# Designing a minibinder against ribosomal protein bL9

The target is bacterial large ribosomal subunit protein bL9: MRVILQKPVENLGAPGDVVEVADGYARNYLVPRGLAVKATKGAMRHAESLRRAHEARVAKARAEAEAAAQRISAAALRIPARVGEEGKLFGSITAEQIAEEIERQAGVAVDRHDVRLDQPIRSVGVHEVRVHLFAGVDPVVQVEVVPAG

The starting design is a 75-residue minibinder: FLERIYRRMREYFERYRDEMSEYEEDMFRIIFIKLRVFMRRNRGNNIEDFIEFLRQLDEDELIIIRRFLRRILRQ

In silico complex, binder last:
Amino acid sequence: MRVILQKPVENLGAPGDVVEVADGYARNYLVPRGLAVKATKGAMRHAESLRRAHEARVAKARAEAEAAAQRISAAALRIPARVGEEGKLFGSITAEQIAEEIERQAGVAVDRHDVRLDQPIRSVGVHEVRVHLFAGVDPVVQVEVVPAG
Amino acid sequence: FLERIYRRMREYFERYRDEMSEYEEDMFRIIFIKLRVFMRRNRGNNIEDFIEFLRQLDEDELIIIRRFLRRILRQ
């Protein structure tokens, strides 16, 4: 039996997918629970609507991420740190600190796991740090580490 | 609490992303964005705050996140 999924079904598919399943599975599990409907010609138009709704959800999320990326790219983060000899810090600047400064200065909620920092920053100067916001949205923020007094 | 949930979701996503459909991957990324925004607004991190976050999700988002929660809670 061909059915159109109305909800995500693990190991079967996404809303709007047309799948072939055993008749009993469709009639006794999927259809009664509202997880699928029989794949009729009229139902196929609804299936397209479900797929378009998901595409719109993704497009909205991407647009919001792109707006956030512009705010991050426009930010010039200045992080004061204690400096020892030769411009080296006594400690380091971590991904968590950078995420906190992005939120404070650019108003964008960023988790430390999304800040792409191979090693903590240990020197003064300007460092370019990439931040992951969404699929294909990975802005670069300029982080200037300055001596604290 | 919420930061720990977020971290575990990130770990689950990275471990299993190659086994996920494009739909599932998109849904997790959308849920991550929503949780990050919620955590920014709710600095008190308890189970009631997480339940309130879940109430803001639509049914399809809830279906996806429940798969993760079942796995993490059955450890």

The binder's helix 1 faces a charged patch around target Asp111 to Asp114. Helix 2 lies against the target helix bearing His54, Arg57 and Val58 and the target loop around Phe134, while helix 4 meets the target loop around Lys7 and Pro8.

All structures here are generated by a model, and binding effects are predicted by scoring them, not measured. Each variant is made from the template, meaning the best design so far, and compared with it. Residues belong to the binder unless labelled as the target's.

## The charged contacts

The first variant is R10Q+E61L. Arg10 forms a salt bridge with target Asp114, and Glu61 grazes target Arg57. The result is far inferior by the score. No reliable pose emerges, perhaps because neutral glutamine cannot replace the charge pair, though Leu61 could also be responsible.

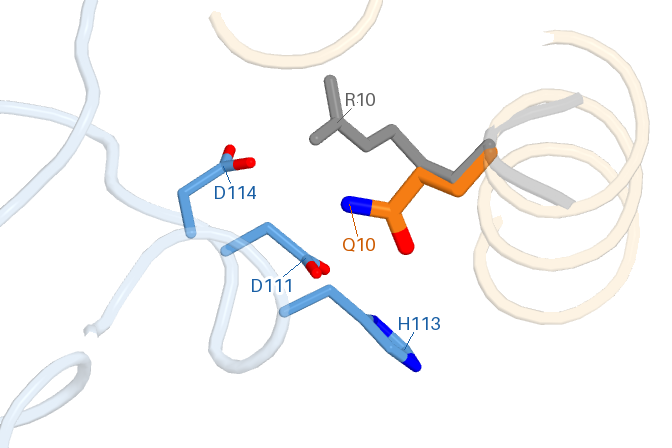
R10Q is laid onto the template's pose, with the old side chain gray, the new one orange, and target Asp111, His113 and Asp114 blue. In every panel, a dashed line is a polar contact in that particular model; the description keeps to bonds found in a majority of the models.

R8D+D58E changes Arg8, which has no lasting target contact, and Asp58, which pairs with target Arg57. A weaker binder is expected. Glu58 keeps that salt bridge, but Glu3 loses its own to target Arg112, suggesting an indirect effect.

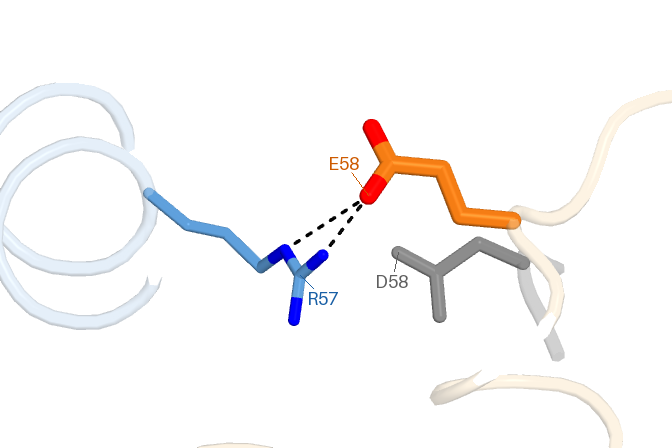
D58E is shown beside target Arg57.

## Helix 2 and its neighbours

In D26S+R29S, the original Asp26 hydrogen-bonds to target His54 and touches target Val58, while Arg29 hydrogen-bonds to target His132 and rests on target Phe134 and Ala135. The pair is predicted to be harmful. The serines retain some packing but neither hydrogen bond, probably for lack of reach.

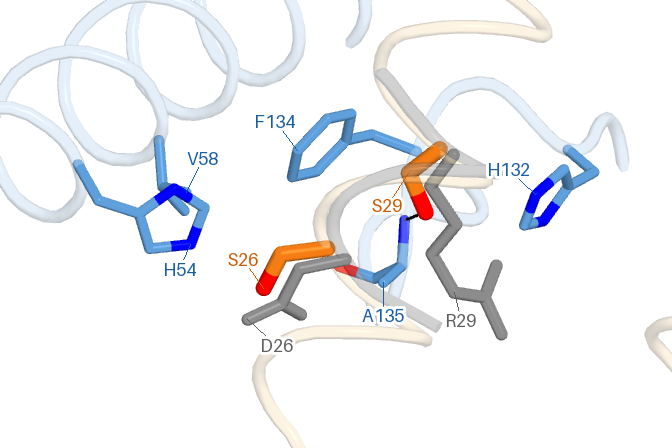
D26S and R29S appear with target His54, Val58, His132 and Phe134.

Y23N+R36K replaces Tyr23, nestled among target Pro8, Ala14, Pro15 and His54, and Arg36, which bonds to target Asp114 and the backbone of target Leu133. This is expected to be a much weaker binder. Its placement is uncertain; losing either the aromatic ring or arginine's branched hydrogen-bonding group could explain that.

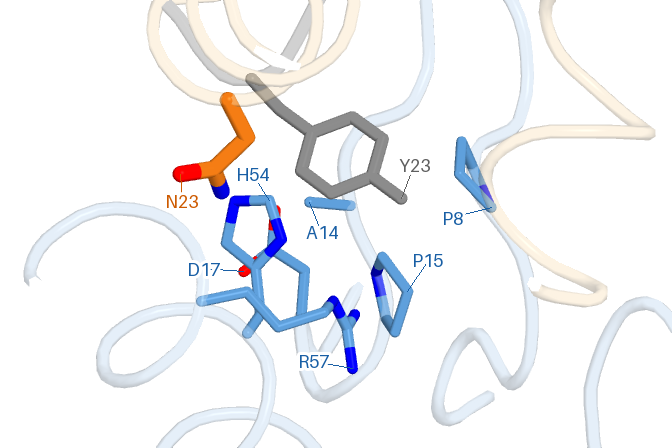
Y23N is shown among target Pro8, Ala14, Pro15 and His54.

D26Y+M27Y alters Asp26 along with Met27, which lies against target His54 and Arg57. By the score, it is far inferior. The model finds no convincing pose, possibly because adjacent tyrosines crowd the target helix.

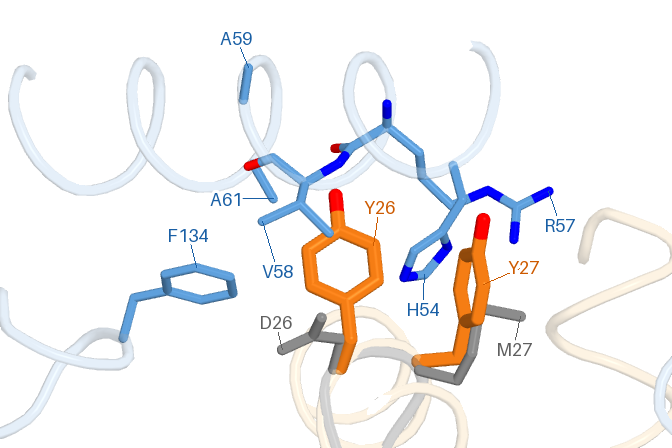
D26Y and M27Y are laid onto the template's pose near target His54, Arg57 and Val58.

D26Y+I30N combines the same tyrosine with a substitution at Ile30, which contacts target Arg57 and Val58. The predicted harm is large, and again no pose is dependable. Asparagine may suit this packing site poorly, but Tyr26 is an equally plausible cause.

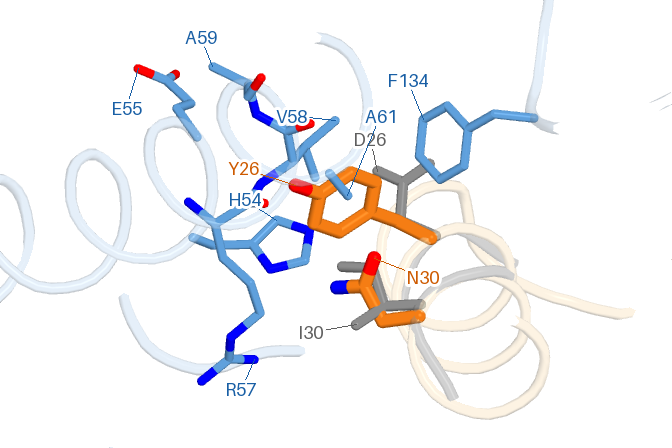
D26Y and I30N are laid onto the template's pose near target His54, Arg57, Val58 and Phe134.

R29E+D60F reverses the charge facing target His132 and replaces Asp60, which pairs with target Lys7 and touches target Pro8. The variant is superior by the score and becomes the template. Glu29 preserves arginine's contacts, while Phe60 trades the salt bridge for packing against target Lys7, Pro8 and Pro15. Aromatic rings sit well on prolines, although either substitution could supply the gain.

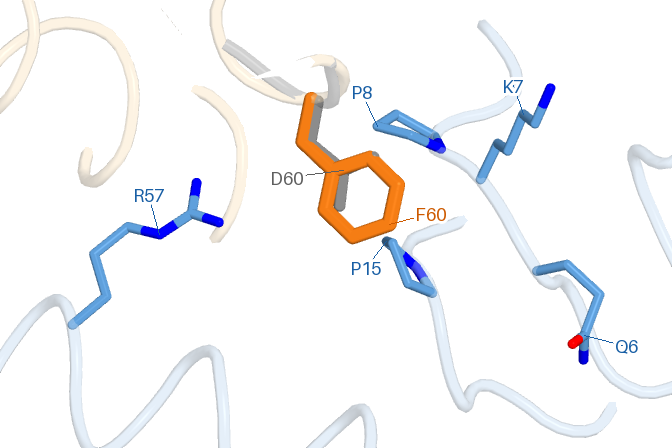
D60F is shown with target Lys7, Pro8 and Pro15.

## Around target Arg57 and His132

E14Y+D58E changes Glu14, which lacks a steady partner, and lengthens the acid paired with target Arg57. Binding is predicted to weaken. Tyr14 only brushes target His132, and the salt bridge survives, but Met27, Glu29 and Glu59 each lose some packing, which may reflect a small shift.

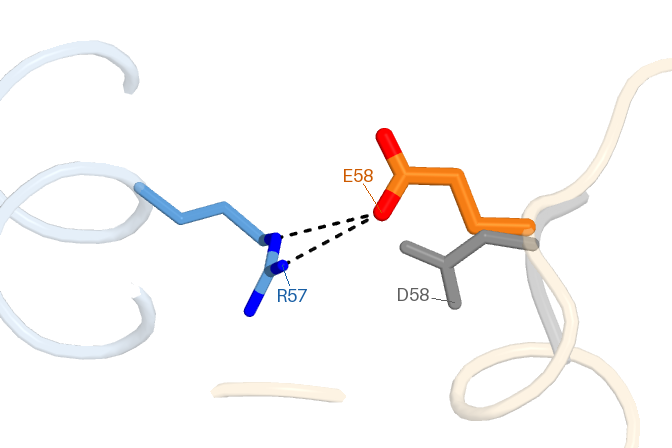
D58E appears next to target Arg57.

E29R+E61K makes two acids basic: Glu29, bonded to target His132, and Glu61, near target Arg57. This proves far inferior by the score. The binder adopts a different pose, with Arg29 reaching target Asp114 and Lys61 skimming target Ala61. The large swing in charge may disfavor the earlier arrangement.

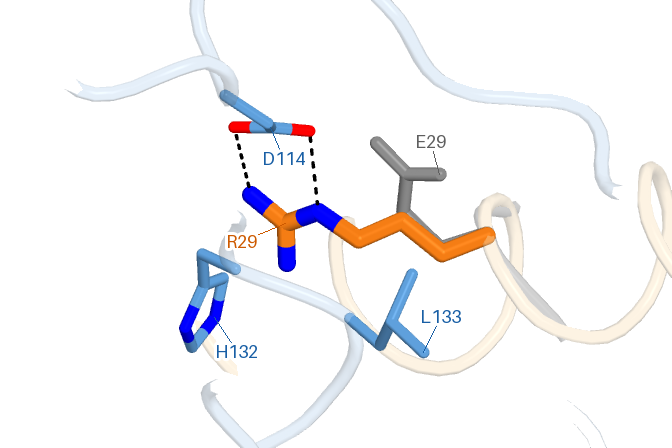
E29R is shown with target Asp114, His132 and Leu133, the old binder laid onto the new pose.

## The acidic patch and the proline-bearing loop

In E3R+I33L, the outgoing Glu3 pairs with target Arg112 but sits near target Glu96 and Asp111, and Ile33 touches target Phe134. The substitutions are predicted to be helpful, and both are carried forward. Arg3 forms salt bridges with target Glu103 and Asp111, Arg7 also engages that aspartate, and Leu33 meets target Ala65. Relief of charge repulsion is a likely contributor.

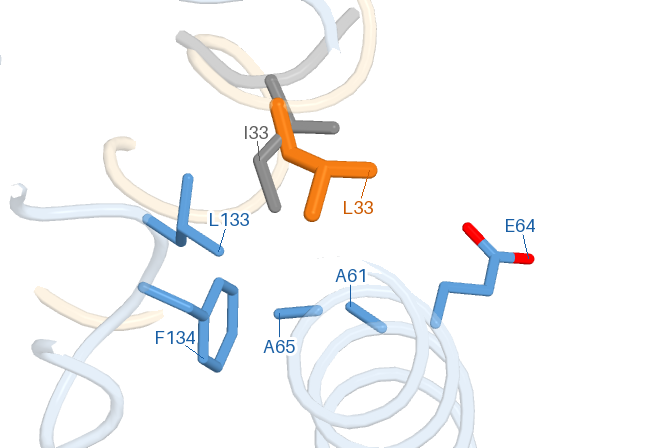
I33L is shown near target Ala61, Glu64, Ala65 and Phe134.

F60N+R67I removes the ring lying on target Lys7, Pro8 and Pro15, and the arginine against target Glu10. The score is essentially unchanged, so the template stays. Asn60 still touches target Pro8, and Ile67 target Glu10. Either the ring is dispensable or isoleucine compensates.

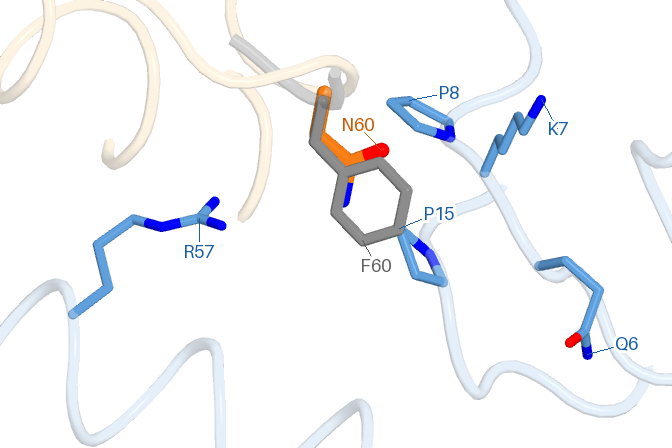
F60N appears with target Lys7, Pro8 and Pro15.

Y23L+R40L replaces the tyrosine against target Pro8 and Pro15, and Arg40, which pairs with target Glu103. A much weaker binder is expected. Leu23 reaches only target His54, and Leu40 keeps some packing without the salt bridge. Together with the Y23N variant, this suggests that the ring usefully spans the target's loop and helix.

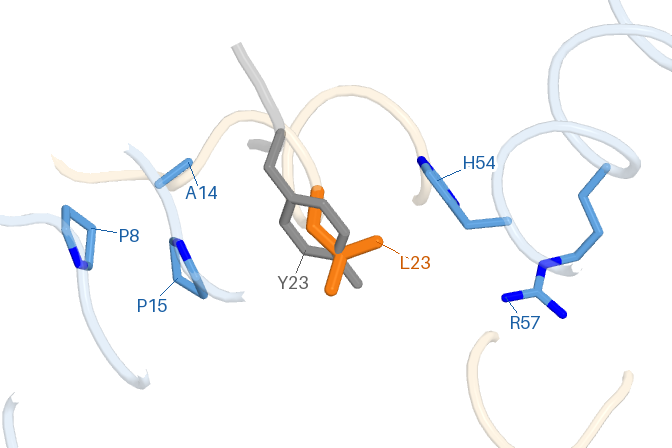
Y23L is shown among target Pro8, Ala14, Pro15 and His54.

## The target's Phe134 loop and nearby helix

Y6F+E29R removes the hydroxyl from Tyr6, a hydrogen-bond partner of target Asp114, and restores arginine opposite target His132. It is inferior by the score. Phe6 still rests on target Asp111 and Arg29 on target Phe134, but both hydrogen bonds disappear, as do the salt bridges to target Asp111. Any of these losses could matter.

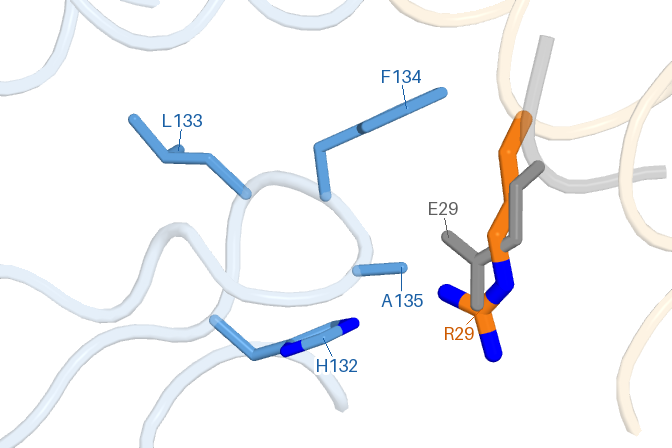
E29R is shown beside target His132, Phe134 and Ala135.

E29R+E59D couples that reversion with shortening Glu59, the salt-bridge partner of target Lys7. The combination is predicted to be harmful. Arg29 keeps glutamate's contacts this time, whereas Asp59 loses touch with the target, presumably because it is too short.

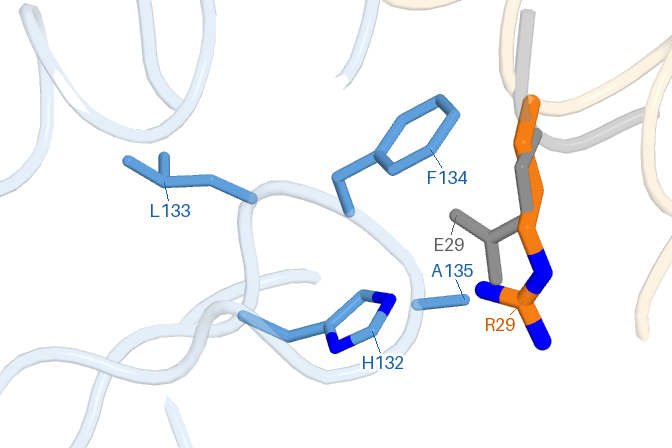
E29R appears against the target loop from His132 to Ala135.

D26H+V37Y changes Asp26, bonded to target His54, and Val37, which grazes target Ala109. The pair is predicted to be harmless but is not kept. His26 touches only target Val58, and Tyr37 remains peripheral, so the hydrogen bond from position 26 appears nonessential.

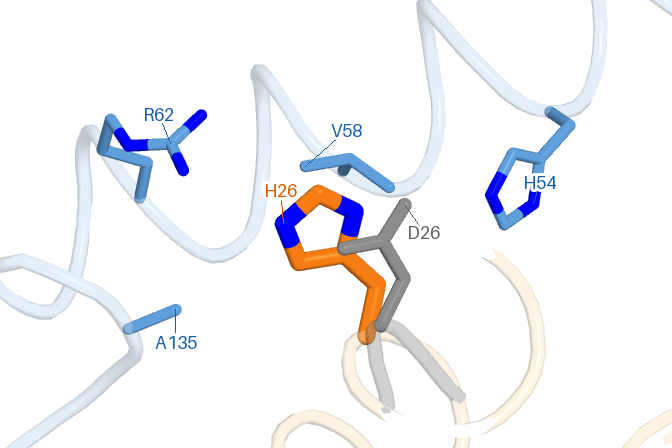
D26H is shown with target His54, Val58, Arg62 and Ala135.

L33V+R67W shrinks the residue on target Ala65 and puts an aromatic one against target Glu10. This is expected to be a stronger binder and becomes the template. Val33 fits against target Ala61, Glu64 and Phe134, Ile30 gains target Ala61, and Trp67 covers target Pro8, Val9 and Glu10. Broader packing plausibly outweighs the salt bridges lost by Arg3 and Arg40.

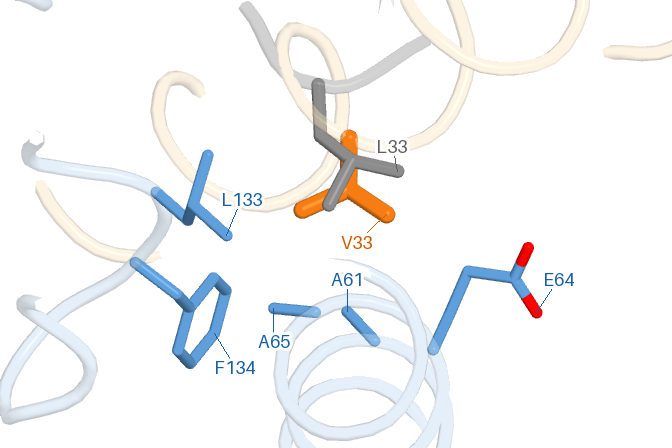
L33V is shown among target Ala61, Glu64, Ala65 and Phe134.

## From the centre to the rim

M27Q+W67Q puts glutamine in place of Met27, on target His54 and Arg57, and Trp67, on target Pro8 to Glu10. Predicted binding is much weaker. Gln27 hydrogen-bonds to target Arg57, while Gln67 makes no lasting contact. The new bond apparently cannot repay the lost nonpolar packing.

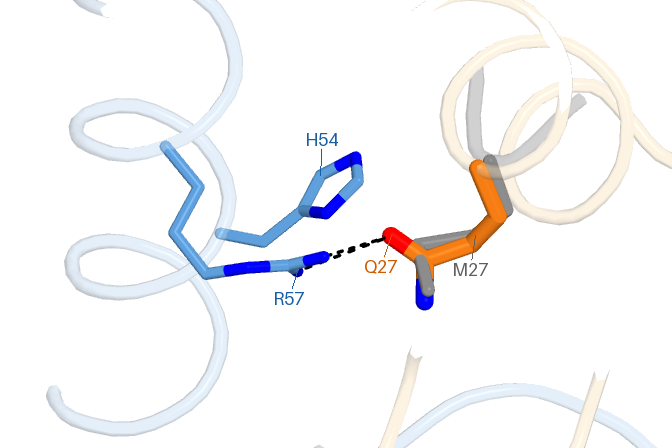
M27Q appears beside target His54 and Arg57.

F38Y+G44N changes two residues without steady target contacts. The variant is about equal by the score, and the template stays. Neither new residue engages the target, which probably explains the tolerance.

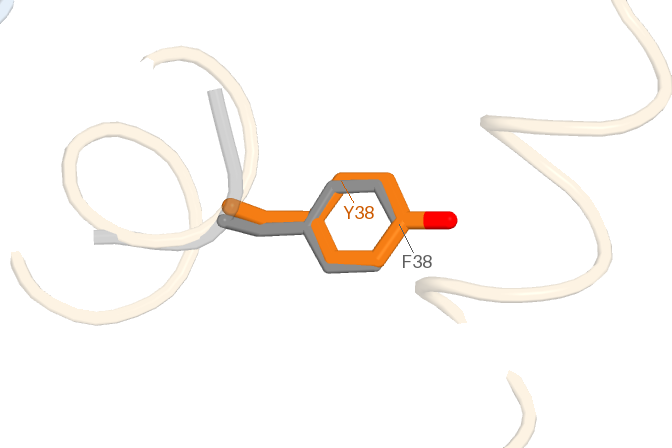
F38Y is shown with no target residue close enough to draw.

R40E+D58E reverses Arg40, which touches target Gly107 near the like-charged target Arg71, and again lengthens the partner of target Arg57. The predicted effect is neutral, and neither is adopted. Glu40 pairs with target Arg71 and hydrogen-bonds to the backbone of target Ala109. Glu58 keeps its bridge, but Met27 and Glu61 lose contacts with target Arg57, so gains and losses may cancel.

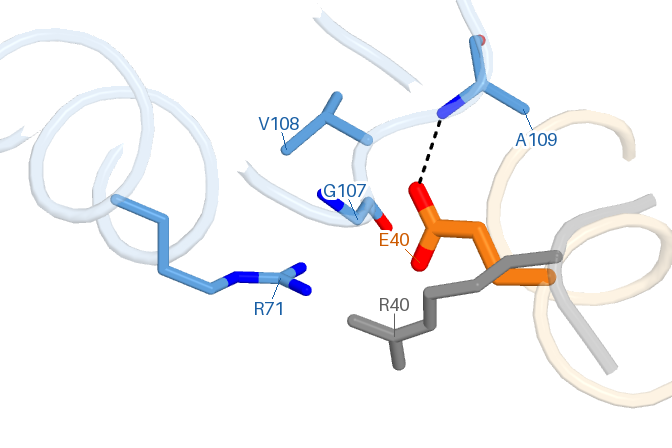
R40E is shown with target Arg71, Gly107, Val108 and Ala109.

## The whole interface

The best design carries E3R+R29E+I33V+D60F+R67W and is far superior to the start by the score: FLRRIYRRMREYFERYRDEMSEYEEDMFEIIFVKLRVFMRRNRGNNIEDFIEFLRQLDEFELIIIRWFLRRILRQ

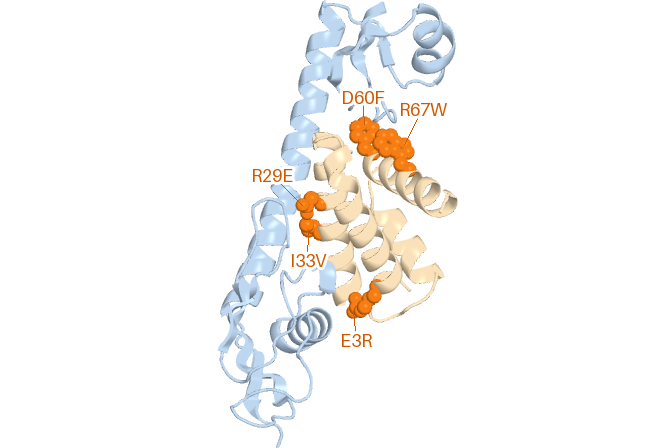
The final complex has the target in pale blue and the binder in pale orange, with side chains that differ from the start as orange spheres.

Because substitutions come in pairs, preferences at single positions are inferences. The predictions favor a largely nonpolar centre: aromatic Tyr23 between the target's loop and helix, Met27 and Ile30 along that helix, and compact Val33 near target Phe134. A broad ring at 67 appears to suit the target's Pro8 loop, while the case for one at 60 is less clear.

Around this centre, they favor arginines at 3, 7 and 10 facing the target's acids, Tyr6 bonding to target Asp114, and Arg36 reaching the backbone of target Leu133. Acids fit opposite target His132 (Glu29), target Arg57 (Asp58) and target Lys7 (Glu59). The predictions argue against smaller side chains at 23, polar amides at 27 or 30, tyrosine at 26, a return to arginine at 29, and a shorter acid at 59.